Antibody variants against a Roseobacteraceae carrier domain-containing protein

The target was a carrier domain-containing protein from Roseobacteraceae, possibly a single domain of it. Its site combined strands, helices and loops, with polar, hydrophobic and several acidic side chains.

Target sequence: MLKFVTDLFKPSAPKPPPPITSTTSMNFDAVEVAPFLTRLTNHPRFELPADVATAIGDGLSDIPVEDTRRWKITCGFDGEDIAMEIEVFMDDVDAPDLYFFSTQAAITEIERELEAFAASMGT

Starting antibody Fv: VH: QVQLVQSGAEVKKPGASVKVSCKASGYNISKYAMNWMRQAPGQGLEWMGWINVKGSDTTYADKFQGRVTFTLDTSISTAYMELSRLRSDDTAVYYCARDAGRHGSLAYWGQGTLVTVSS VL: DVVMTQSPLSLPVTLGQPASISCRSSQSLVNSIYSLFVHWYLQKPGQSPQLLIYLVSLRDSGVPDRFSGSGSGTDFTLKISRVEAEDVGVYYCMQPYETLLTFGQGTKLEIK

The two are predicted to dock like this:
Amino acid sequence: MLKFVTDLFKPSAPKPPPPITSTTSMNFDAVEVAPFLTRLTNHPRFELPADVATAIGDGLSDIPVEDTRRWKITCGFDGEDIAMEIEVFMDDVDAPDLYFFSTQAAITEIERELEAFAASMGT
Amino acid sequence: QVQLVQSGAEVKKPGASVKVSCKASGYNISKYAMNWMRQAPGQGLEWMGWINVKGSDTTYADKFQGRVTFTLDTSISTAYMELSRLRSDDTAVYYCARDAGRHGSLAYWGQGTLVTVSS
Amino acid sequence: DVVMTQSPLSLPVTLGQPASISCRSSQSLVNSIYSLFVHWYLQKPGQSPQLLIYLVSLRDSGVPDRFSGSGSGTDFTLKISRVEAEDVGVYYCMQPYETLLTFGQGTKLEIK
């Protein structure tokens, strides 16, 4: 009786973010990175922190060719916090390859955005 | 829709070269790596290598190093594979395939190009 | 180099029965985010290969849920819960160790 009532009013433990289970990537020109990430700051499903999008865009020039840098991010997705990692590999001068690591649902949506971006640039 | 359309079948003599084209549509060819595979009659798939944009980022499988060259012409959205000093055991169907950005997950394939090497 | 070894190489199956294909790598396939980079392809007769499963266990778009993948370390498995006539073809596992892609030898699935 008291135990059942106590359980009903007990605050829920904070939920851990879902594990990272999926990945996608695309080759970028350096000037494309910030505009693309900015789409995720006010997206119907994503709430990427705007300061993270800026930090990644500004940080590209600090990555030597054939080197990597990784950002670990808490991102909003469908109203919940998820873990995301964004790794940048500087394949050549101003030619960053971006790798996204997150939940399957988030990566599926990022992949849709990447493919749409790549398609808008095709001929 | 992403589509890869390859050049037609070729018959070559030993010692010649062949150049197979792979025209990409539905996306910018610079955005994803292009892979090349081959398959001898009745045999399994064999990876030959890959190329990324700007041509400086290529990898050739050891078996083909020194005989194969990958190139891109981004102005016509076309990848090329050239294999030199052909032998009869180079008779195969050659495929291009695009990586989907999942570390070698080849989601889009060309229709294949039969290269026959006969004396 | 990594060698990917499939078994069986020939797999006759009765329609509606389950099928299982094994793939073993000569080295453990580990990286810091995903311990396993193994993909599965089906080549139906007269067709180009098509992606079925990527990153060990994730189904590609449009792949029926009767296909499932699992595994870790050196041992990986593709399962078909209920074989249909359209599943006939050659199945390949593949891995991208150190940017070098290596296919298994293939498993030919046939209806008996």

All structures and binding outcomes here were computed, and none was measured. Numbering runs sequentially along each chain. Each mutant was made from, and compared with, the best design so far, called the reference.

The first mutant combined heavy-chain Met34Ile with light-chain Tyr34Asn, and was predicted to bind more tightly than the start. Neither heavy-chain residue made steady contact with the target. The light-chain tyrosine had rested against target Ile20 and Phe101, which asparagine no longer did, while heavy-chain Arg102 gained packing against target Glu111. These contacts did not clearly explain the improvement. Both mutations entered the reference.

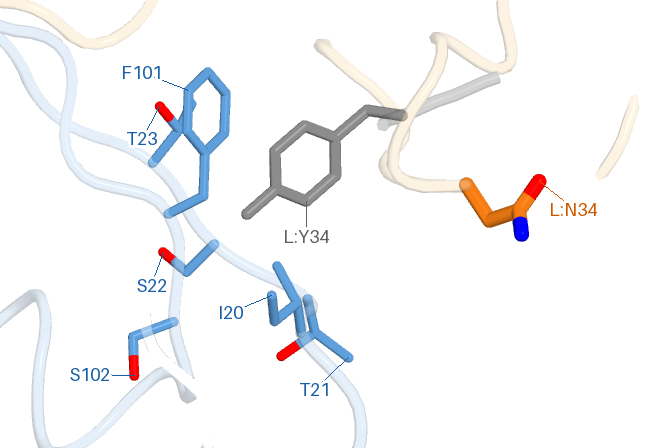
Light-chain Tyr34Asn near target Ile20 and Phe101, with the old side chain gray, the new one orange and target residues blue. Throughout, dashed lines are the polar contacts of just the one model drawn; the text counts only contacts that most of the models share.

In the heavy-chain Tyr32Phe and Asn52Leu mutant, the predicted interaction was weakened. Phenylalanine kept the tyrosine's contact with target Met26, but leucine merely lay against target Asn27, where asparagine had formed a hydrogen bond. Leaving that polar group without its partner may have been costly, although the missing tyrosine hydroxyl could also have mattered. Neither mutation was kept.

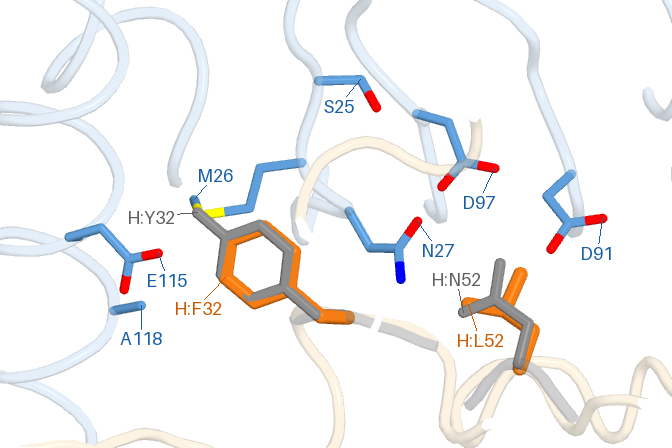
Heavy-chain Tyr32Phe and Asn52Leu near target Met26 and Asn27.

Against the reference, heavy-chain Lys31Val with Arg102Asn was predicted to give a far poorer binder. Lys31 had touched target Met26, Ala118 and Met121, hydrogen-bonded to the target Asn27 backbone and formed a salt bridge with target Glu32. Arg102 had paired with target Glu111. The mutant could not be placed reliably on the target, plausibly because neutral, shorter side chains could not serve those glutamates. It was set aside.

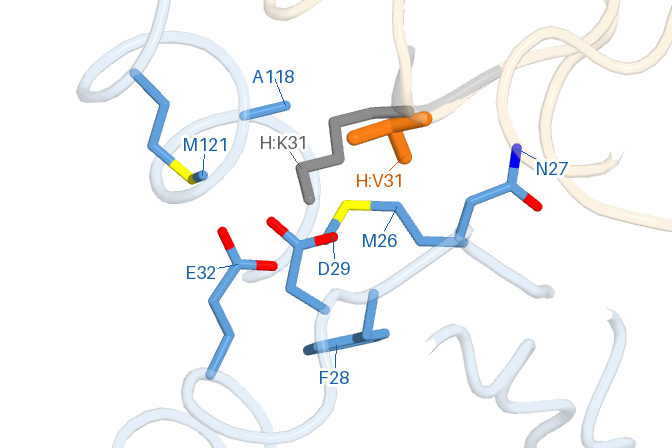
Heavy-chain Lys31Val, laid onto the reference pose, near target Met26, Asn27 and Glu32.

Next came heavy-chain Asp57Tyr with Gly101Tyr, and the result was a much looser predicted binder. Asp57 had sat near the like charges of target Asp91 and Asp97, and Gly101 had shared a backbone hydrogen bond with target Ser25. No trustworthy bound arrangement emerged. A bulky ring may not fit where backbones approach so closely, but the pair left the cause open. The reference stood.

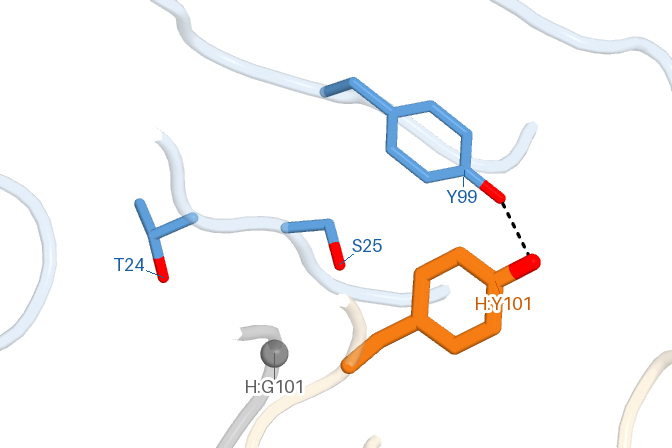
Heavy-chain Gly101Tyr near target Thr24, Ser25 and Tyr99.

With heavy-chain Lys31Ser and Arg102Lys, the modelled interaction was greatly weakened. The original residues had formed salt bridges with target Glu32 and Glu111, respectively, whereas the mutant's position on the target was uncertain. Keeping a positive charge at heavy-chain position 102 was not enough: the loss of Lys31, of arginine's broad guanidinium group, or of both could have been responsible. Both mutations were dropped.

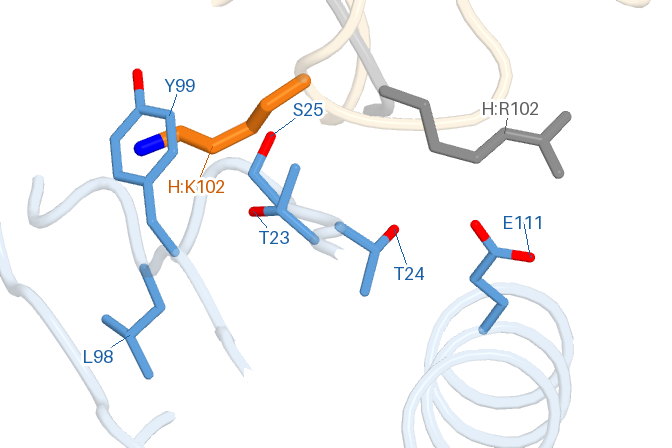
Heavy-chain Arg102Lys, superimposed on the reference pose, near target Thr24 and Glu111.

Heavy-chain Gly101Ser alone was predicted to leave a far poorer binder than the reference. Serine kept the backbone hydrogen bond to target Ser25 and added one to target Thr24, while heavy-chain Lys54 gained a salt bridge with target Asp29. The contacts therefore did not explain the loss. Glycine can adopt backbone angles that strain other residues, and this loop may have needed that freedom. Glycine stayed.

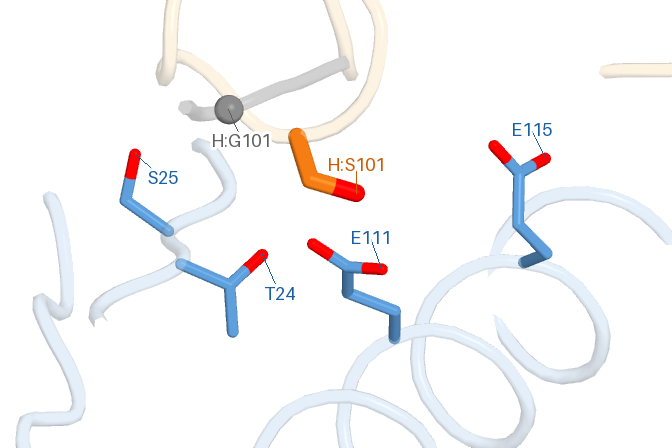
Heavy-chain Gly101Ser near target Thr24, Ser25, Glu111 and Glu115.

The following mutant paired heavy-chain Asn52Lys with light-chain Asn34Tyr, and was computed to bind more tightly. Lysine exchanged the hydrogen bond to target Asn27 for salt bridges with target Asp91 and Asp97. The restored tyrosine made no lasting contact. Elsewhere, heavy-chain Lys54 paired with target Asp29, and heavy-chain Asp57 no longer lay close to target Asp97. Better charge matching was the likeliest explanation, though neither mutation was tested alone. Both were carried forward.

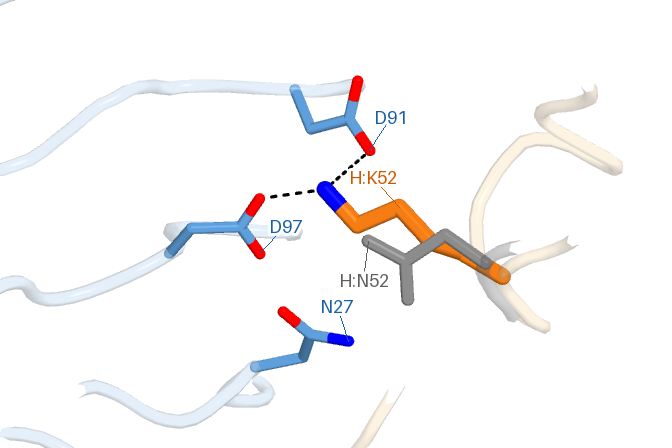
Heavy-chain Asn52Lys near target Asn27, Asp91 and Asp97.

In the heavy-chain Tyr32Phe and Lys52Asn mutant, predicted binding was weakened. The ring still met target Met26, while asparagine replaced the salt bridges to target Asp91 and Asp97 with hydrogen bonds to target Asn27 and Asp91. A neutral amide probably suited this acidic patch less well. However, Tyr32Phe had now appeared in two weaker mutants and might have shared the blame. Neither change was retained.

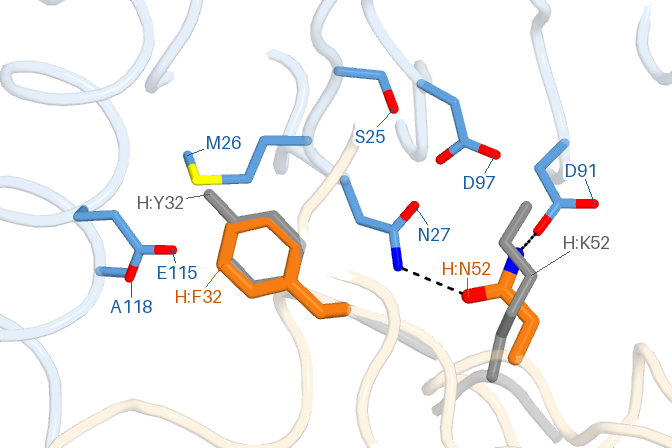
Heavy-chain Tyr32Phe and Lys52Asn near target Met26, Asp91 and Asp97.

Against the reference, heavy-chain Val53Asn was predicted to make a better binder. Valine had made no steady contact, and asparagine only grazed target Asn27, Asp91 and Ala95. Nearby, heavy-chain Ser56 gained a hydrogen bond to target Asp92, and heavy-chain Asp57 settled against target Asp91, although heavy-chain Asn28 lost its hydrogen bond to target Met121. The polar residue may have helped seat its loop on this polar surface. This mutant became the reference.

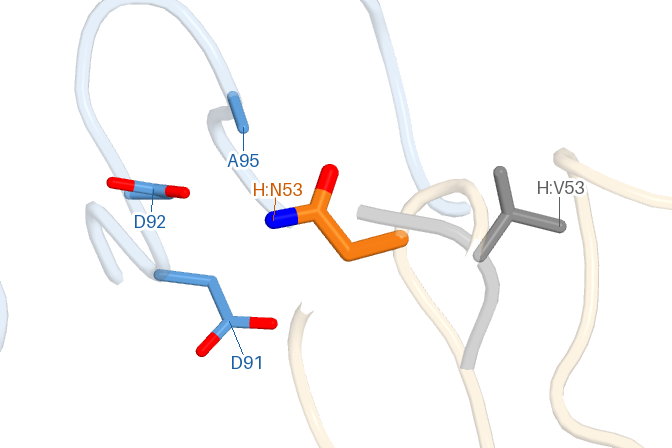
Heavy-chain Val53Asn near target Asp91, Asp92 and Ala95.

Heavy-chain Ser56Gly and Gly101Ala were evaluated together, giving a much looser predicted binder. Removing the serine hydroxyl removed its hydrogen bond to target Asp92, and heavy-chain Asp57 lost its packing with target Asp91. Alanine's backbone bonded to target Thr24 and Ser25, as in Gly101Ser. Even a methyl group may have been too much there, though the loss at Ser56 could have contributed. Neither was kept.

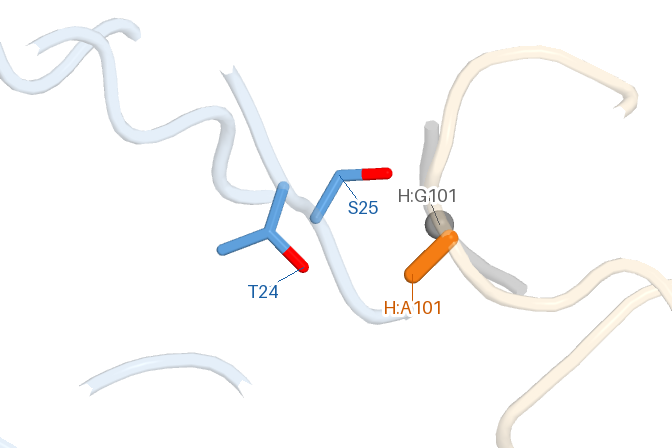
Heavy-chain Gly101Ala near target Thr24 and Ser25.

In the mutant with heavy-chain Gly101Ser and light-chain Leu58Phe, the computed interaction was sharply weakened. Serine only brushed target Thr24 and Ser25, without glycine's hydrogen bonds, and heavy-chain Ser56 lost its bond to target Asp92. Phenylalanine kept leucine's contact with target Gln104 and also reached target Thr21. Since Gly101Ser alone had been so damaging, this said little about phenylalanine. The reference was unchanged.

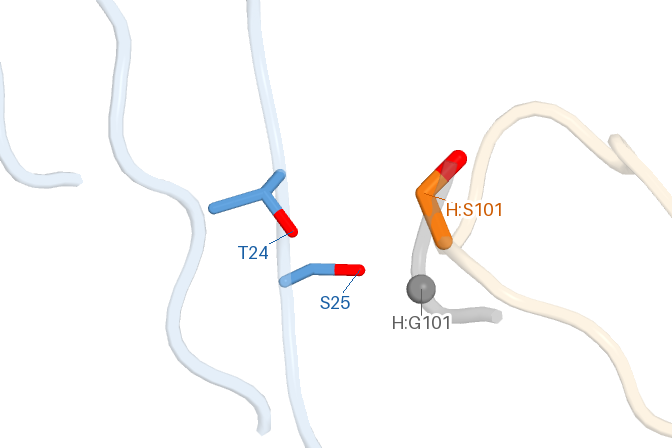
Heavy-chain Gly101Ser beside target Thr24 and Ser25.

Heavy-chain Lys31Arg with His103Asn was predicted to leave a poorer binder than the reference. Arginine preserved the salt bridge to target Glu32 and bonded more extensively to target Asn27, but both it and heavy-chain Asn28 lost packing against target Met121. Asn103 lightly touched target Thr23, where histidine had no steady contact. The lost packing may have outweighed the added hydrogen bonds, though the mutations were not separated. Both were discarded.

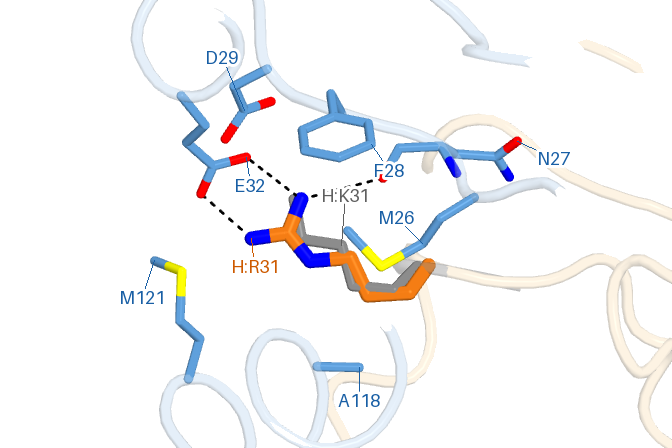
Heavy-chain Lys31Arg near target Asn27, Glu32 and Met121.

Heavy-chain His103Asp was then evaluated, and was expected to bind about as tightly as the reference. Aspartate just reached target Thr23, where histidine had made no firm contact. Heavy-chain Asn28 regained its hydrogen bond to target Met121, and light-chain Ile33 met target Arg70, without evident benefit. The position seemed peripheral, which tentatively pointed to Lys31Arg as the previous mutant's problem. Histidine was retained.

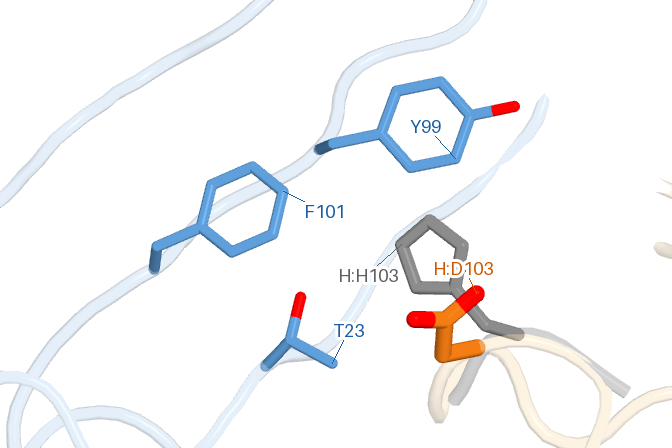
Heavy-chain His103Asp near target Thr23, Tyr99 and Phe101.

With heavy-chain Tyr27Leu and Asn28Tyr, the predicted interaction was greatly weakened. Leucine lost the ring's contact with target Ala118. The new Tyr28 lay against target Ala118 and Thr123, but lacked asparagine's backbone hydrogen bond to target Ala118 and its contact with target Met121. Heavy-chain Lys31 also lost contact with target Ala118 and Met121, suggesting that the loop sat less snugly on this helix. The mutant was set aside.

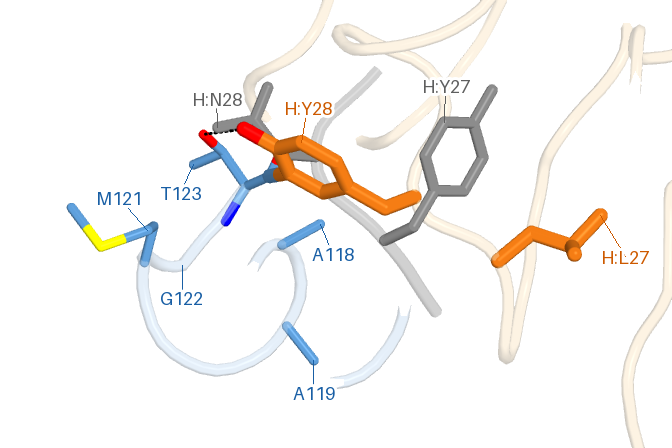
Heavy-chain Tyr27Leu and Asn28Tyr near target Ala118, Met121 and Thr123.

Against the reference, heavy-chain Arg98Phe with light-chain Leu58Ile was predicted to give a far poorer binder. Arginine had formed a salt bridge with target Glu115, and leucine had rested on target Gln104. No dependable complex was obtained. Losing the charge pair seemed the likelier cause, although isoleucine's different branching could not be excluded. Neither mutation was kept.

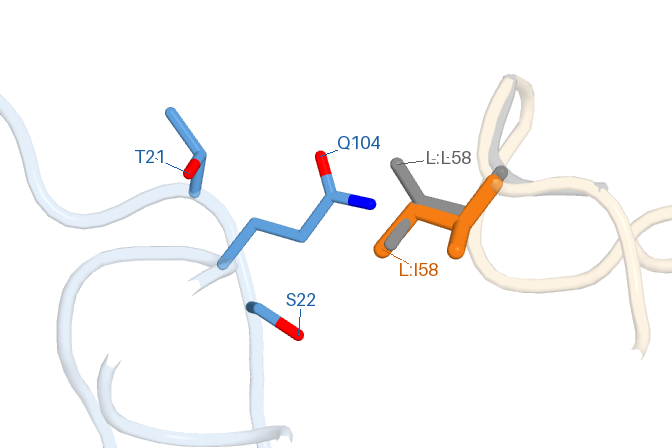
Light-chain Leu58Ile, laid onto the reference pose, near target Thr21, Ser22 and Gln104.

The best design overall carried heavy-chain Met34Ile, Asn52Lys and Val53Asn, with the light chain back at its starting sequence. It was predicted to bind far better than the start, and its interface was modelled with confidence.

Final sequence: VH: QVQLVQSGAEVKKPGASVKVSCKASGYNISKYAINWMRQAPGQGLEWMGWIKNKGSDTTYADKFQGRVTFTLDTSISTAYMELSRLRSDDTAVYYCARDAGRHGSLAYWGQGTLVTVSS VL: DVVMTQSPLSLPVTLGQPASISCRSSQSLVNSIYSLFVHWYLQKPGQSPQLLIYLVSLRDSGVPDRFSGSGSGTDFTLKISRVEAEDVGVYYCMQPYETLLTFGQGTKLEIK

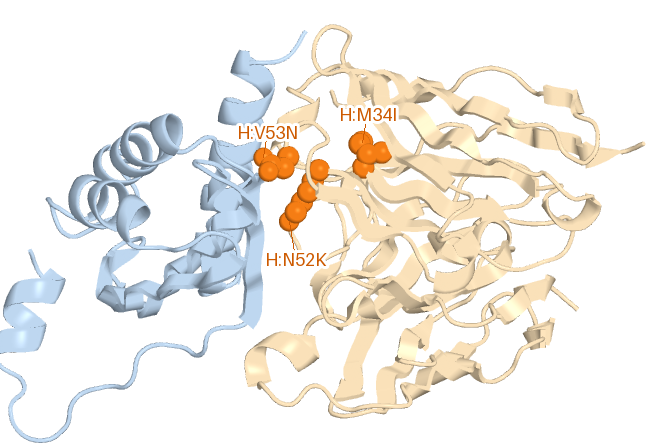
The final complex, with the target pale blue, the binder pale orange and side chains that differ from the start as orange spheres.

The predictions favored positive side chains facing the target's acids: heavy-chain Lys31 at target Glu32, Lys52 at target Asp91 and Asp97, Lys54 at target Asp29, Arg98 at target Glu115 and Arg102 at target Glu111. They also favored keeping heavy-chain Tyr27 and Asn28 against the helix bearing target Ala118, heavy-chain Tyr32 on target Met26 and heavy-chain Ser56 beside target Asp92. Light-chain Ile33, Leu36, Phe37, Leu55 and Leu58 supplied hydrophobic packing. These preferences rested on paired mutations or on contacts alone.

The clearest evidence, from single mutations, favored glycine at heavy-chain position 101 and asparagine over valine at heavy-chain position 53, while heavy-chain position 103 tolerated aspartate. The predictions argued against adding a side chain to heavy-chain Gly101, removing the positive charges that met the target's acids, or loosening the first heavy-chain loop from the target helix.